Stepwise mutation of a minibinder against a Saccharibacillus transcriptional repressor

The target is a transcriptional repressor from Saccharibacillus, or possibly one domain of it.

Target sequence: MTTRVQHALEQLKINGVRITPQRHAILTYLMENMGHPTADEIYRALCPQFPSMSVATVYNNLKMLIEAGMIHELTYGDNSSRFDANVSEHYHIICETCGKIEDFHHPYLGEVERAAAKSTGFTVKGHRLEVYGVCEGCSEQ

Starting binder sequence: GREVRRLMREQRRVIEQMRGSPNPKLAALGRRQRRLLREAERSRDPERVRRRMFRQLERYLMNDADGDDEAENRLLNALMMLLREAIRELRRQQ

Structure prediction before any mutation:
């Protein structure tokens, strides 16, 4: 069990979330898989370990993890949602051709939040940013 | 082709079982899925319509599904698998 997984499990326990074997496995998969898997990819990876687990159970656990702040749901157009357990300050780039999502690192763009607060008078709680383009694989076609 | 038509017949069969469900949320999803499947038959971009069907099913699974009903889970699993295979097959043909 990695240090990241241990910290996430402790945060869930503090928030009153029960740690089931299936939930532990889903969180571990997300924390150890630096890609952005779909729920179907998670299901296929884990169903040998949990033969009675349904795809609905995977979605239920993902919903709970989102509500607990442990993962983010990433959506673009008509593509399936992808899930990201990297809650550090990363931004995402999305291929408009195939829907691939990749991380890129950039210092937190706090100036956008400050501008929004100044312009609107809102108490700003955060932002999310996605960049769009065409991945190397799709460009070479 | 042949494989997409076979998948469509199976999708139609599952959707009709959803429409017959005593759960009104699942029946409503079945009605929405039937409309999209008919749209896919007429569409110049049937893969995109299938992705919209998949998104709709995903929203149901995230927001409305009970998780405890085995019969409903079987229908939702079956439709999800059929949609994924149809999308894969349509991409291969392009």
């Amino acid at each position: 069990m990695t240090t990241r997984v241990q910290h996430a499990l402790e945060q869930l326990k503090i928030n009153g979330v029960r740690i089931t074997p299936q939930r532990h496995a889903i969180l571990t998969y997300l924390m150890e898989n630096m890609g952005h898997p779909t729920a179907d990819e998670i299901y296929r990876a884990l169903c040998p370990q949990f033969p009675s687990m349904s795809v609905a159970t995977v979605y239920n656990n993902l919903k709970m993890l989102i509500e607990a702040g442990m993962i983010h749901e990433l959506t673009y157009g008509d593509n399936s949602s992808r899930f990201d357990a990297n809650v550090s300050e990363h931004y995402h780039i999305i291929c408009e051709t195939c829907g691939k999502i990749e991380d890129f690192h950039h210092p937190y763009l706090g100036e956008v939040e400050r501008a929004a607060a100044k312009s609107t008078g809102f108490t700003v709680k955060g932002h999310r940013l996605e960049v769009y383009g065409v991945c190397e694989g799709c460009s070479e076609q | 082709g042949r494989e997409v038509r076979r998948l469509m017949r199976e999708q139609r069969r599952v959707i009709e079982q959803m429409r017959g469900s005593p759960n009104p949320k699942l029946a409503a999803l079945g009605r929405r899925q039937r409309r999209l499947l008919r749209e896919a038959e007429r569409s110049r971009d049937p893969e995109r319509v299938r992705r919209r069907m998949f998104r709709q099913l995903e929203r149901y699974l995230m927001n409305d599904a009970d998780g405890d009903d085995e019969a409903e889970n079987r229908l939702l699993n079956a439709l999800m698998m059929l949609l994924r295979e149809a999308i894969r097959e349509l991409r291969r043909q392009q």

All structures and binding effects described here are computed predictions, not measurements.

Step 1. R52M changes a residue in binder helix 3 that rests against target D78. Predicted change in binding: essentially none. The template, meaning the best design so far, remains the starting sequence. M52 only grazes D78, and binder N77 shifts its packing from target V55 to S54. The arginine's contact with D78 probably contributes little.

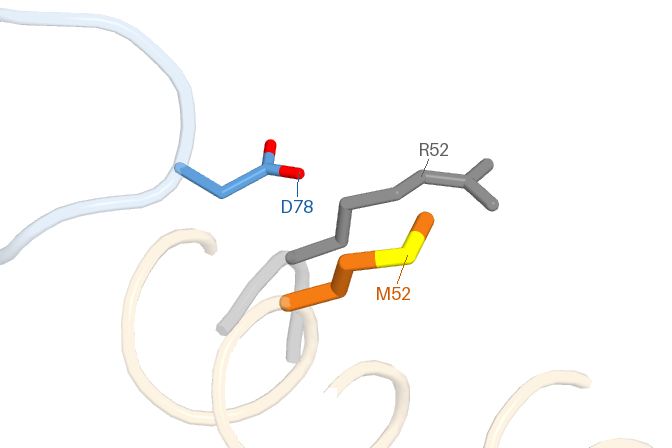
Close-up of R52M near target D78, with the old side chain in gray, the new one in orange and the target residue in blue. Dashes in these pictures mark polar contacts in a single prediction; only those that persist from model to model count as bonds in the text.

Step 2. R50Q replaces a helix 3 arginine that has no consistent contact with the target. Per the model, the mutation probably does not alter affinity, and the template is unchanged. Q50 also finds no steady partner, although binder R59 loses its hydrogen bond to target S81. Position 50 seems to lie outside the interface.

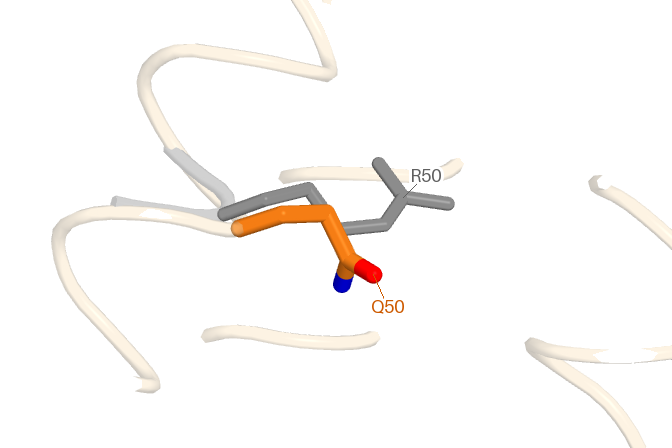
Close-up of R50Q, with no target residue near enough to be drawn.

Step 3. R59Y puts an aromatic ring in place of the helix 3 arginine that forms a salt bridge with target E73 and a hydrogen bond with target S81. After this mutation, the binder is expected to lose affinity relative to the template, so R59 stays. The new tyrosine makes no lasting contact. Binder R52 also comes off target D78, and binder R55 loses its hydrogen bond to S81. The cost may come from the missing arginine contacts, the disturbance of its neighbors, or the combination.

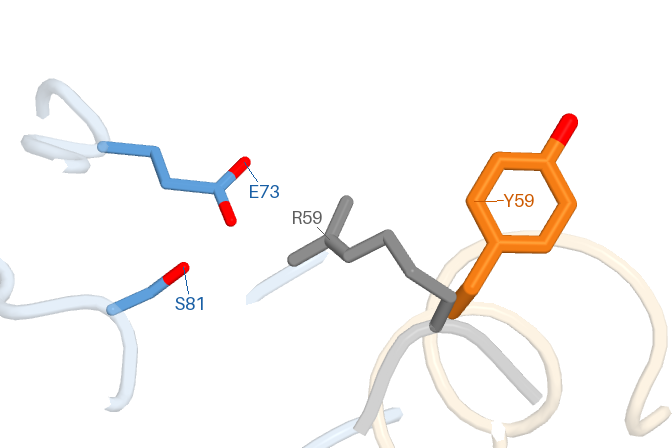
Close-up of R59Y with target E73 and S81.

Step 4. R48E reverses the charge of a helix 3 residue that forms a salt bridge with target D78. Were the binder to take on R48E, the predicted result would be no real change in binding, and the template keeps R48. E48 sits near the like charge of D78, and binder E58 now lies close to target E73. Tolerance of a charge reversal suggests that this salt bridge is peripheral, perhaps screened by water.

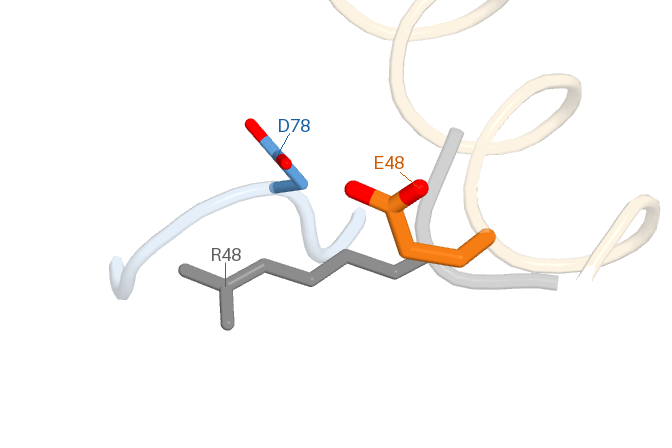
Close-up of R48E with target D78.

Step 5. R59I replaces the arginine that pairs with target E73 and S81, this time with a branched hydrophobic residue. The model says the interface stays about as strong, and the template stands. I59 has no steady target partner. Binder F54 gains packing against target D40 and binder E58 a hydrogen bond to target S80, while packing is lost between binder R55 and target T75 and between E58 and S81. Since isoleucine also gives up the salt bridge, that loss alone is unlikely to explain step 3. The tyrosine's bulk may matter, or the new contacts here may compensate.

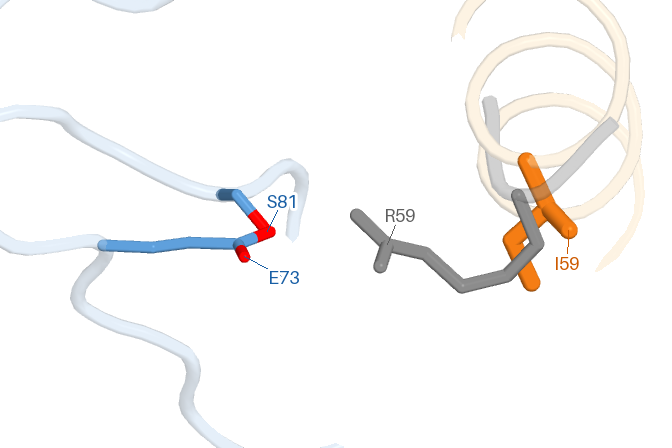
Close-up of R59I with target E73 and S81.

Step 6. R55K keeps the positive charge of a helix 3 residue that lies against target T75 and D78 and hydrogen-bonds to target S81. Predicted binding by the variant surpasses that of the template, and R55K is carried forward. K55 hydrogen-bonds to T75, S81 and the backbone of target N79. Elsewhere, binder N77 gains contact with target S54, and binder E58 approaches target E73. Lysine's compact ammonium group probably fits among the oxygen atoms of this target loop better than arginine's broad, flat guanidinium.

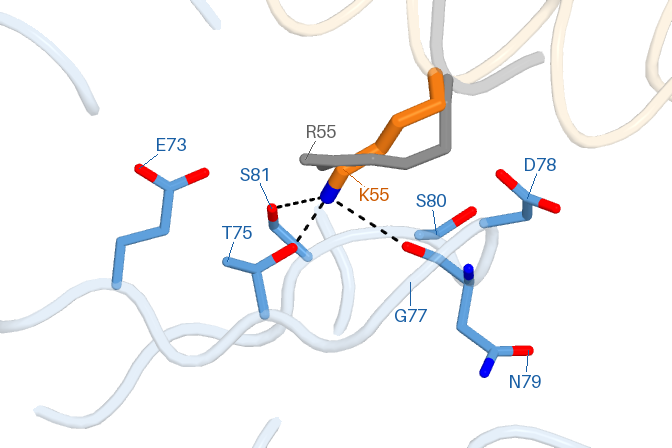
Close-up of R55K with target residues including T75, D78, N79 and S81.

Step 7. M62F changes a helix 3 methionine that nestles against target Y59 and K63. Computed change in binding: none to speak of, so the template keeps M62. F62 retains those partners and also reaches target I66 and F83. Binder L61 gains contact with target V55, and binder N73 moves from target A56 to S54. The patch appears to accept a larger nonpolar side chain without rewarding the extra contact.

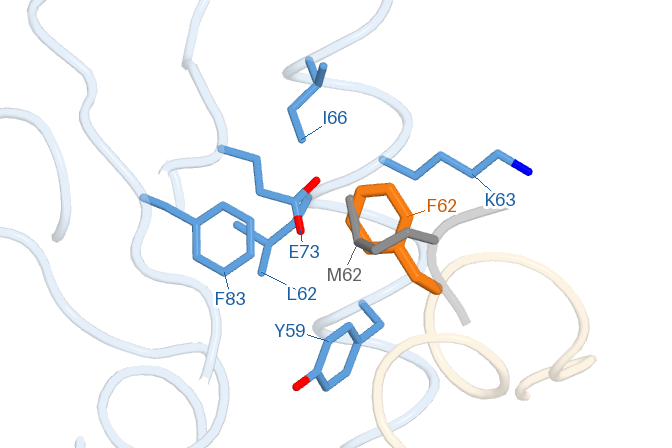
Close-up of M62F with target Y59, L62, K63, I66, E73 and F83.

Step 8. M62N puts a short polar amide where the same methionine meets target Y59 and K63. Per the model, this probably lowers affinity sharply, and it is not adopted. The variant cannot be placed on the target with confidence, so there are no new contacts to interpret. Taken with step 7, the result suggests that position 62 needs enough nonpolar surface to cover the tyrosine ring and the lysine's aliphatic stem.

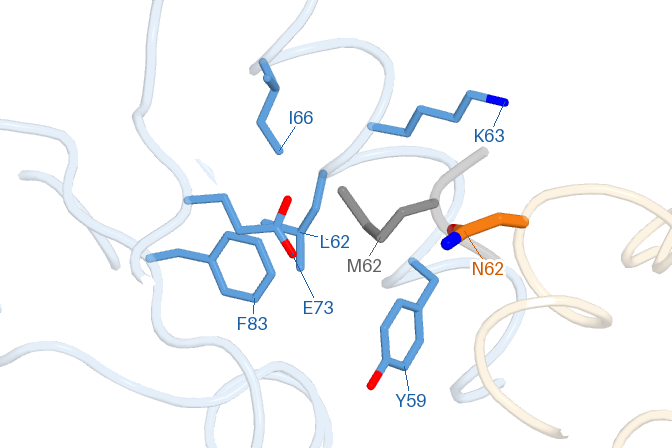
Close-up of M62N with target Y59, L62, K63, I66, E73 and F83.

Step 9. R84V removes a helix 4 arginine that touches target D40 and forms a salt bridge with it, while lying near the like charge of target R44. After R84V, the binder is expected to gain affinity over the template, and the mutation joins R55K. V84 still sits against D40. Binder F54 gains contact with target S80, binder L61 with target V55, and the backbone of binder D66 with target N60, while binder N73 leaves target A56. Relief of repulsion from R44, perhaps with closer seating of the binder, plausibly outweighs the lost salt bridge.

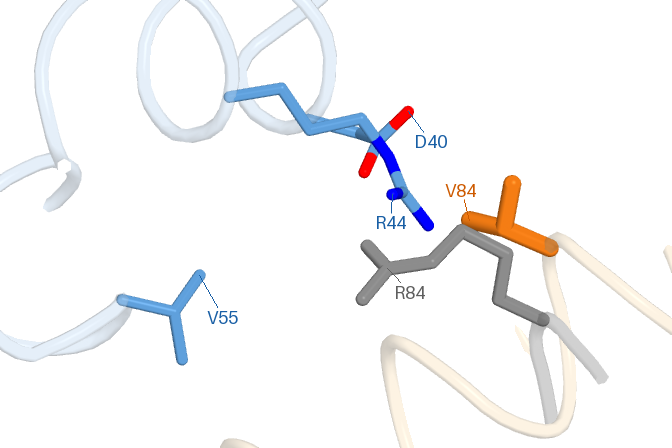
Close-up of R84V with target D40, R44 and V55.

Step 10. M80A shortens a helix 4 methionine that, in the current template, contacts target D40, V55 and Y59. Were the binder to take on M80A, modelled binding would stay about the same, and the template is left alone. A80 reaches only V55. The binder's F54, L61 and D66 contacts gained in step 9 disappear, and its N73 returns to target A56. The contacts do not explain why these losses cost so little, but methionine seems to add little over alanine.

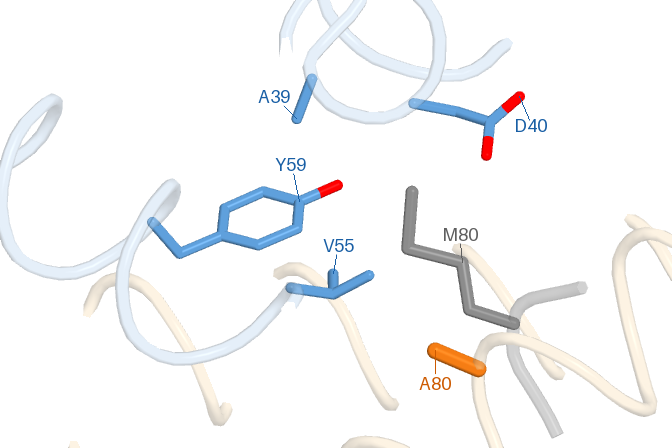
Close-up of M80A with target A39, D40, V55 and Y59.

Step 11. N77D adds a negative charge in helix 4, where the asparagine lies against target S54 and V55 and hydrogen-bonds to target Y43 and the V55 backbone. The model says the strength of the interface is about unchanged, so N77 stays. D77 touches S54 and bonds to the backbone of target V55 and A56, but not to Y43. Binder N73 moves from S54 to A56, binder L61 leaves V55, and binder D66 leaves target N60. Either side chain can accept a hydrogen bond from a backbone amide, which may be what matters here.

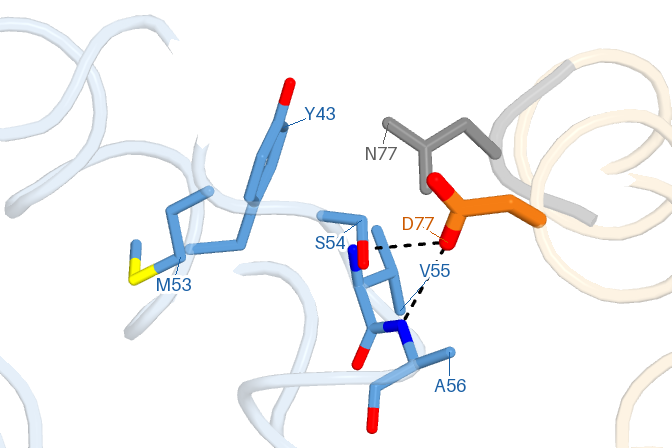
Close-up of N77D with target Y43, M53, S54, V55 and A56.

Step 12. L76F enlarges a helix 4 leucine that just brushes target V55. Predicted binding by the variant resembles that of the template, and the mutation is not kept. F76 finds no regular partner. Among other small shifts, the backbone of binder A65 bonds to target K63, while that of binder D66 releases target N60. Position 76 is probably too marginal for added bulk to help.

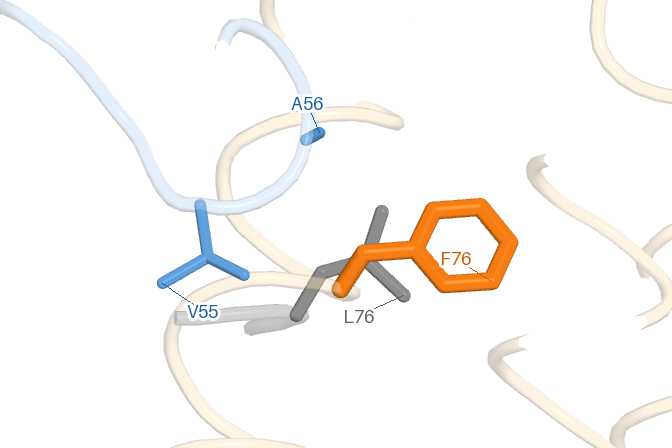
Close-up of L76F with target V55 and A56.

Step 13. M80F places an aromatic ring where the binder's methionine meets target D40, V55 and Y59. Predicted change in binding: an increase. The template becomes R55K+M80F+R84V. F80 touches the same target residues, and binder N77 loses its hydrogen bond to target Y43, so new partners do not account for the gain. A rigid, flat ring may fill the space by V55 and Y59 more snugly than either flexible methionine or small alanine.

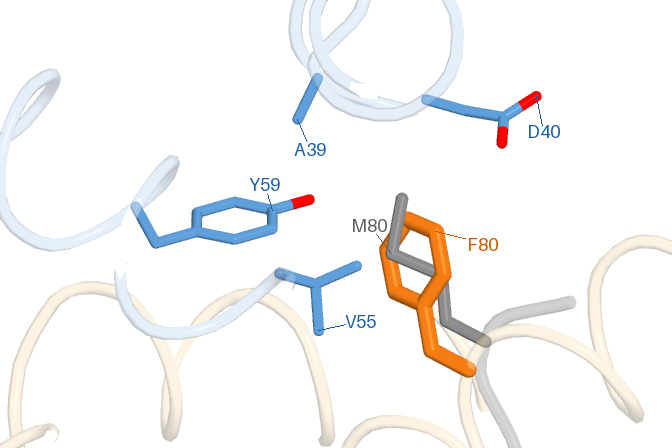
Close-up of M80F with target A39, D40, V55 and Y59.

Step 14. E58I replaces a helix 3 glutamate that presses against target Y59 and S81 and hydrogen-bonds to them, including the S81 backbone, while sitting near the like charge of target E73. Per the model, E58I probably lowers affinity by a wide margin, and E58 is retained. No reliable bound arrangement emerges for the variant. Isoleucine cannot make the carboxylate's hydrogen bonds, which are likely worth much more than any relief of repulsion from E73.

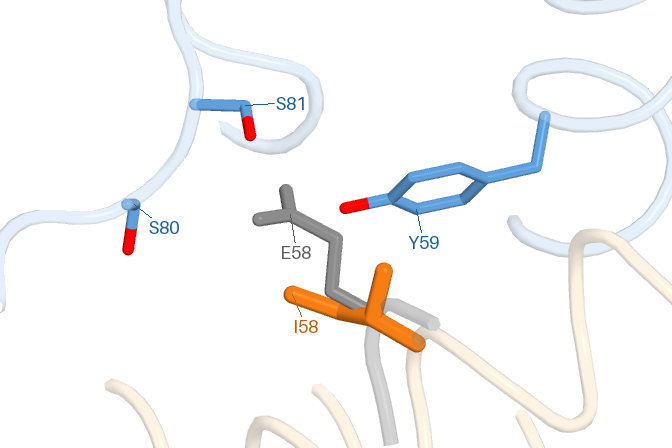
Close-up of E58I with target Y59, S80 and S81.

Step 15. D66Y changes a binder loop residue whose backbone hydrogen-bonds to target N60. After D66Y, the binder is expected to match the template in affinity, and the template does not change. Y66 makes the same backbone bond, with no other contacts gained or lost. A main-chain interaction presumably depends little on the side chain attached.

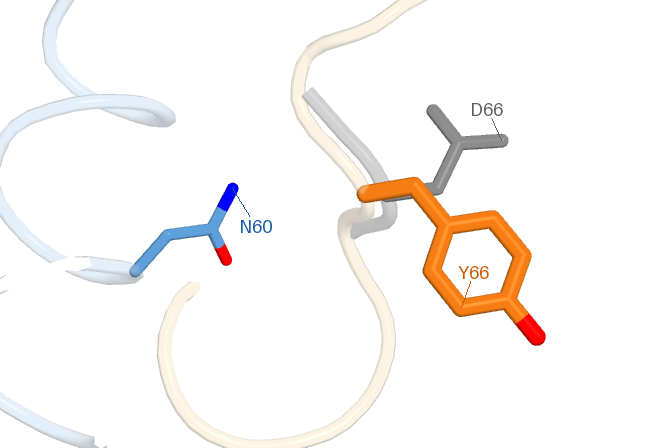
Close-up of D66Y with target N60, the old binder laid onto the new pose.

Step 16. L61D puts a carboxylate in place of the helix 3 leucine that lies across target V55, A56 and Y59. Were the binder to take on L61D, the predicted result would be a large loss of binding, so L61 stays. The model cannot settle on a placement for this variant. The likely reason is that aspartate removes hydrophobic packing and would have to shed water to bury its charge against a largely nonpolar patch.

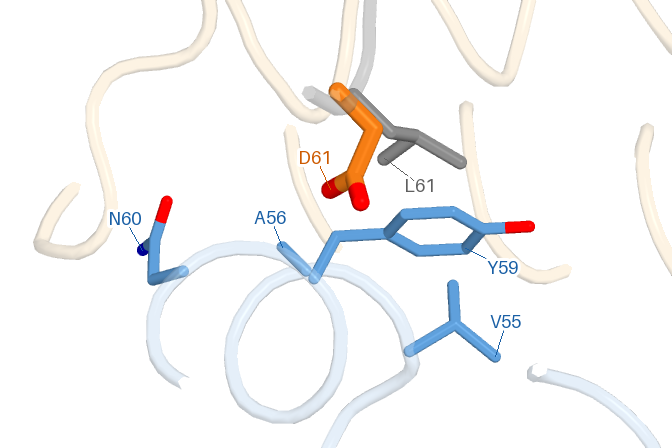
Close-up of L61D with target V55, A56, Y59 and N60, the variant laid onto the earlier design's pose.

Step 17. E58V substitutes a small branched residue for the glutamate that hydrogen-bonds to target Y59 and S81. The model says this greatly weakens the interface, and the template is unchanged. V58 keeps only the packing against Y59. Binder F54 loses target S80, binder K55 loses the target N79 backbone, and binder R59 loses its salt bridge to target E73. New hydrogen bonds from the binder's M62 backbone to target K63 and from its N77 to target Y43 apparently do not compensate. Together with step 14, this suggests that E58 anchors helix 3 to the target loop.

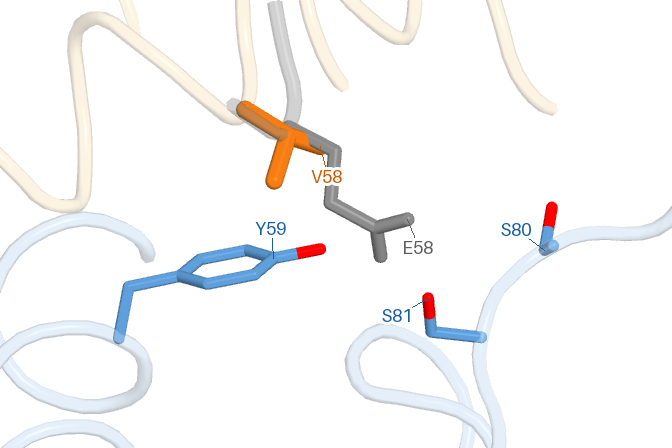
Close-up of E58V with target Y59, S80 and S81.

Step 18. F80R puts a long, positively charged side chain where the binder's phenylalanine contacts target D40, V55 and Y59. Predicted binding by the variant trails far behind that of the template, and F80 is kept. R80 forms a salt bridge with D40 and touches target Y43 and V55, but not Y59. The binder's loop bonds to the target through the A65 and G67 backbones instead of D66, its L61 leaves V55, and its N77 loses the bond to the V55 backbone. A bulky charged group beside this nonpolar patch probably shifts the binder at a cost the salt bridge cannot repay.

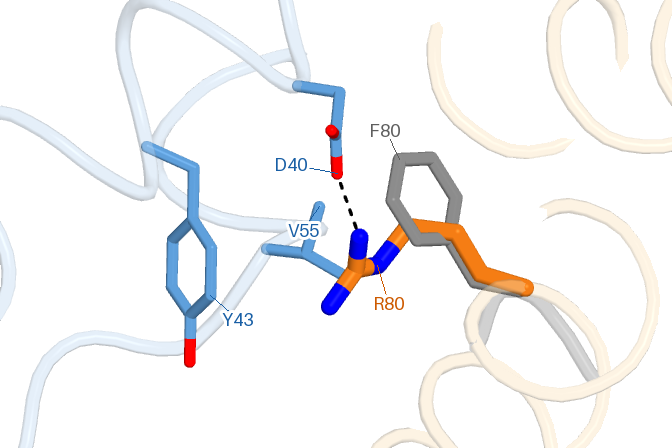
Close-up of F80R with target D40, Y43 and V55, the old binder laid onto the new pose.

The best design in the series is R55K+M80F+R84V, which is predicted to bind far better than the start and has a confidently modelled interface.

Final binder sequence: GREVRRLMREQRRVIEQMRGSPNPKLAALGRRQRRLLREAERSRDPERVRRRMFKQLERYLMNDADGDDEAENRLLNALFMLLVEAIRELRRQQ

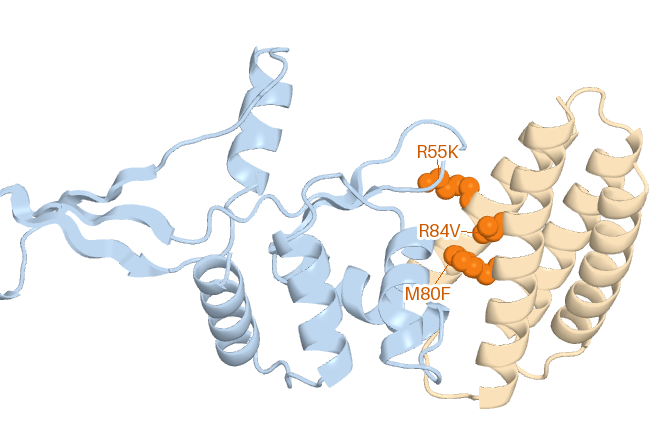
The whole final complex, with the target in pale blue, the binder in pale orange and the side chains changed by R55K+M80F+R84V as orange spheres.

Against this target, the predictions favor a binder that covers the helical surface around target V55, A56, Y59 and K63 with nonpolar side chains. That means leucine at binder position 61, methionine or phenylalanine at 62, and phenylalanine at 80. They also favor polar partners for the target loop from T75 to S81: lysine at binder position 55, and glutamate at 58 to link target S81 and Y59. At binder position 77, asparagine or aspartate can engage the target V55 backbone, and at 84, near target R44, valine is preferred to arginine.

Binder positions 48, 50, 52, 66 and 76 tolerate the mutations tried, with no predicted gain. The predictions argue most strongly against aspartate at 61, asparagine at 62, arginine at 80 and branched hydrophobic residues at 58, and less strongly against tyrosine at 59. Overall, they favor snug nonpolar packing and well-placed hydrogen bonds over keeping or adding salt bridges.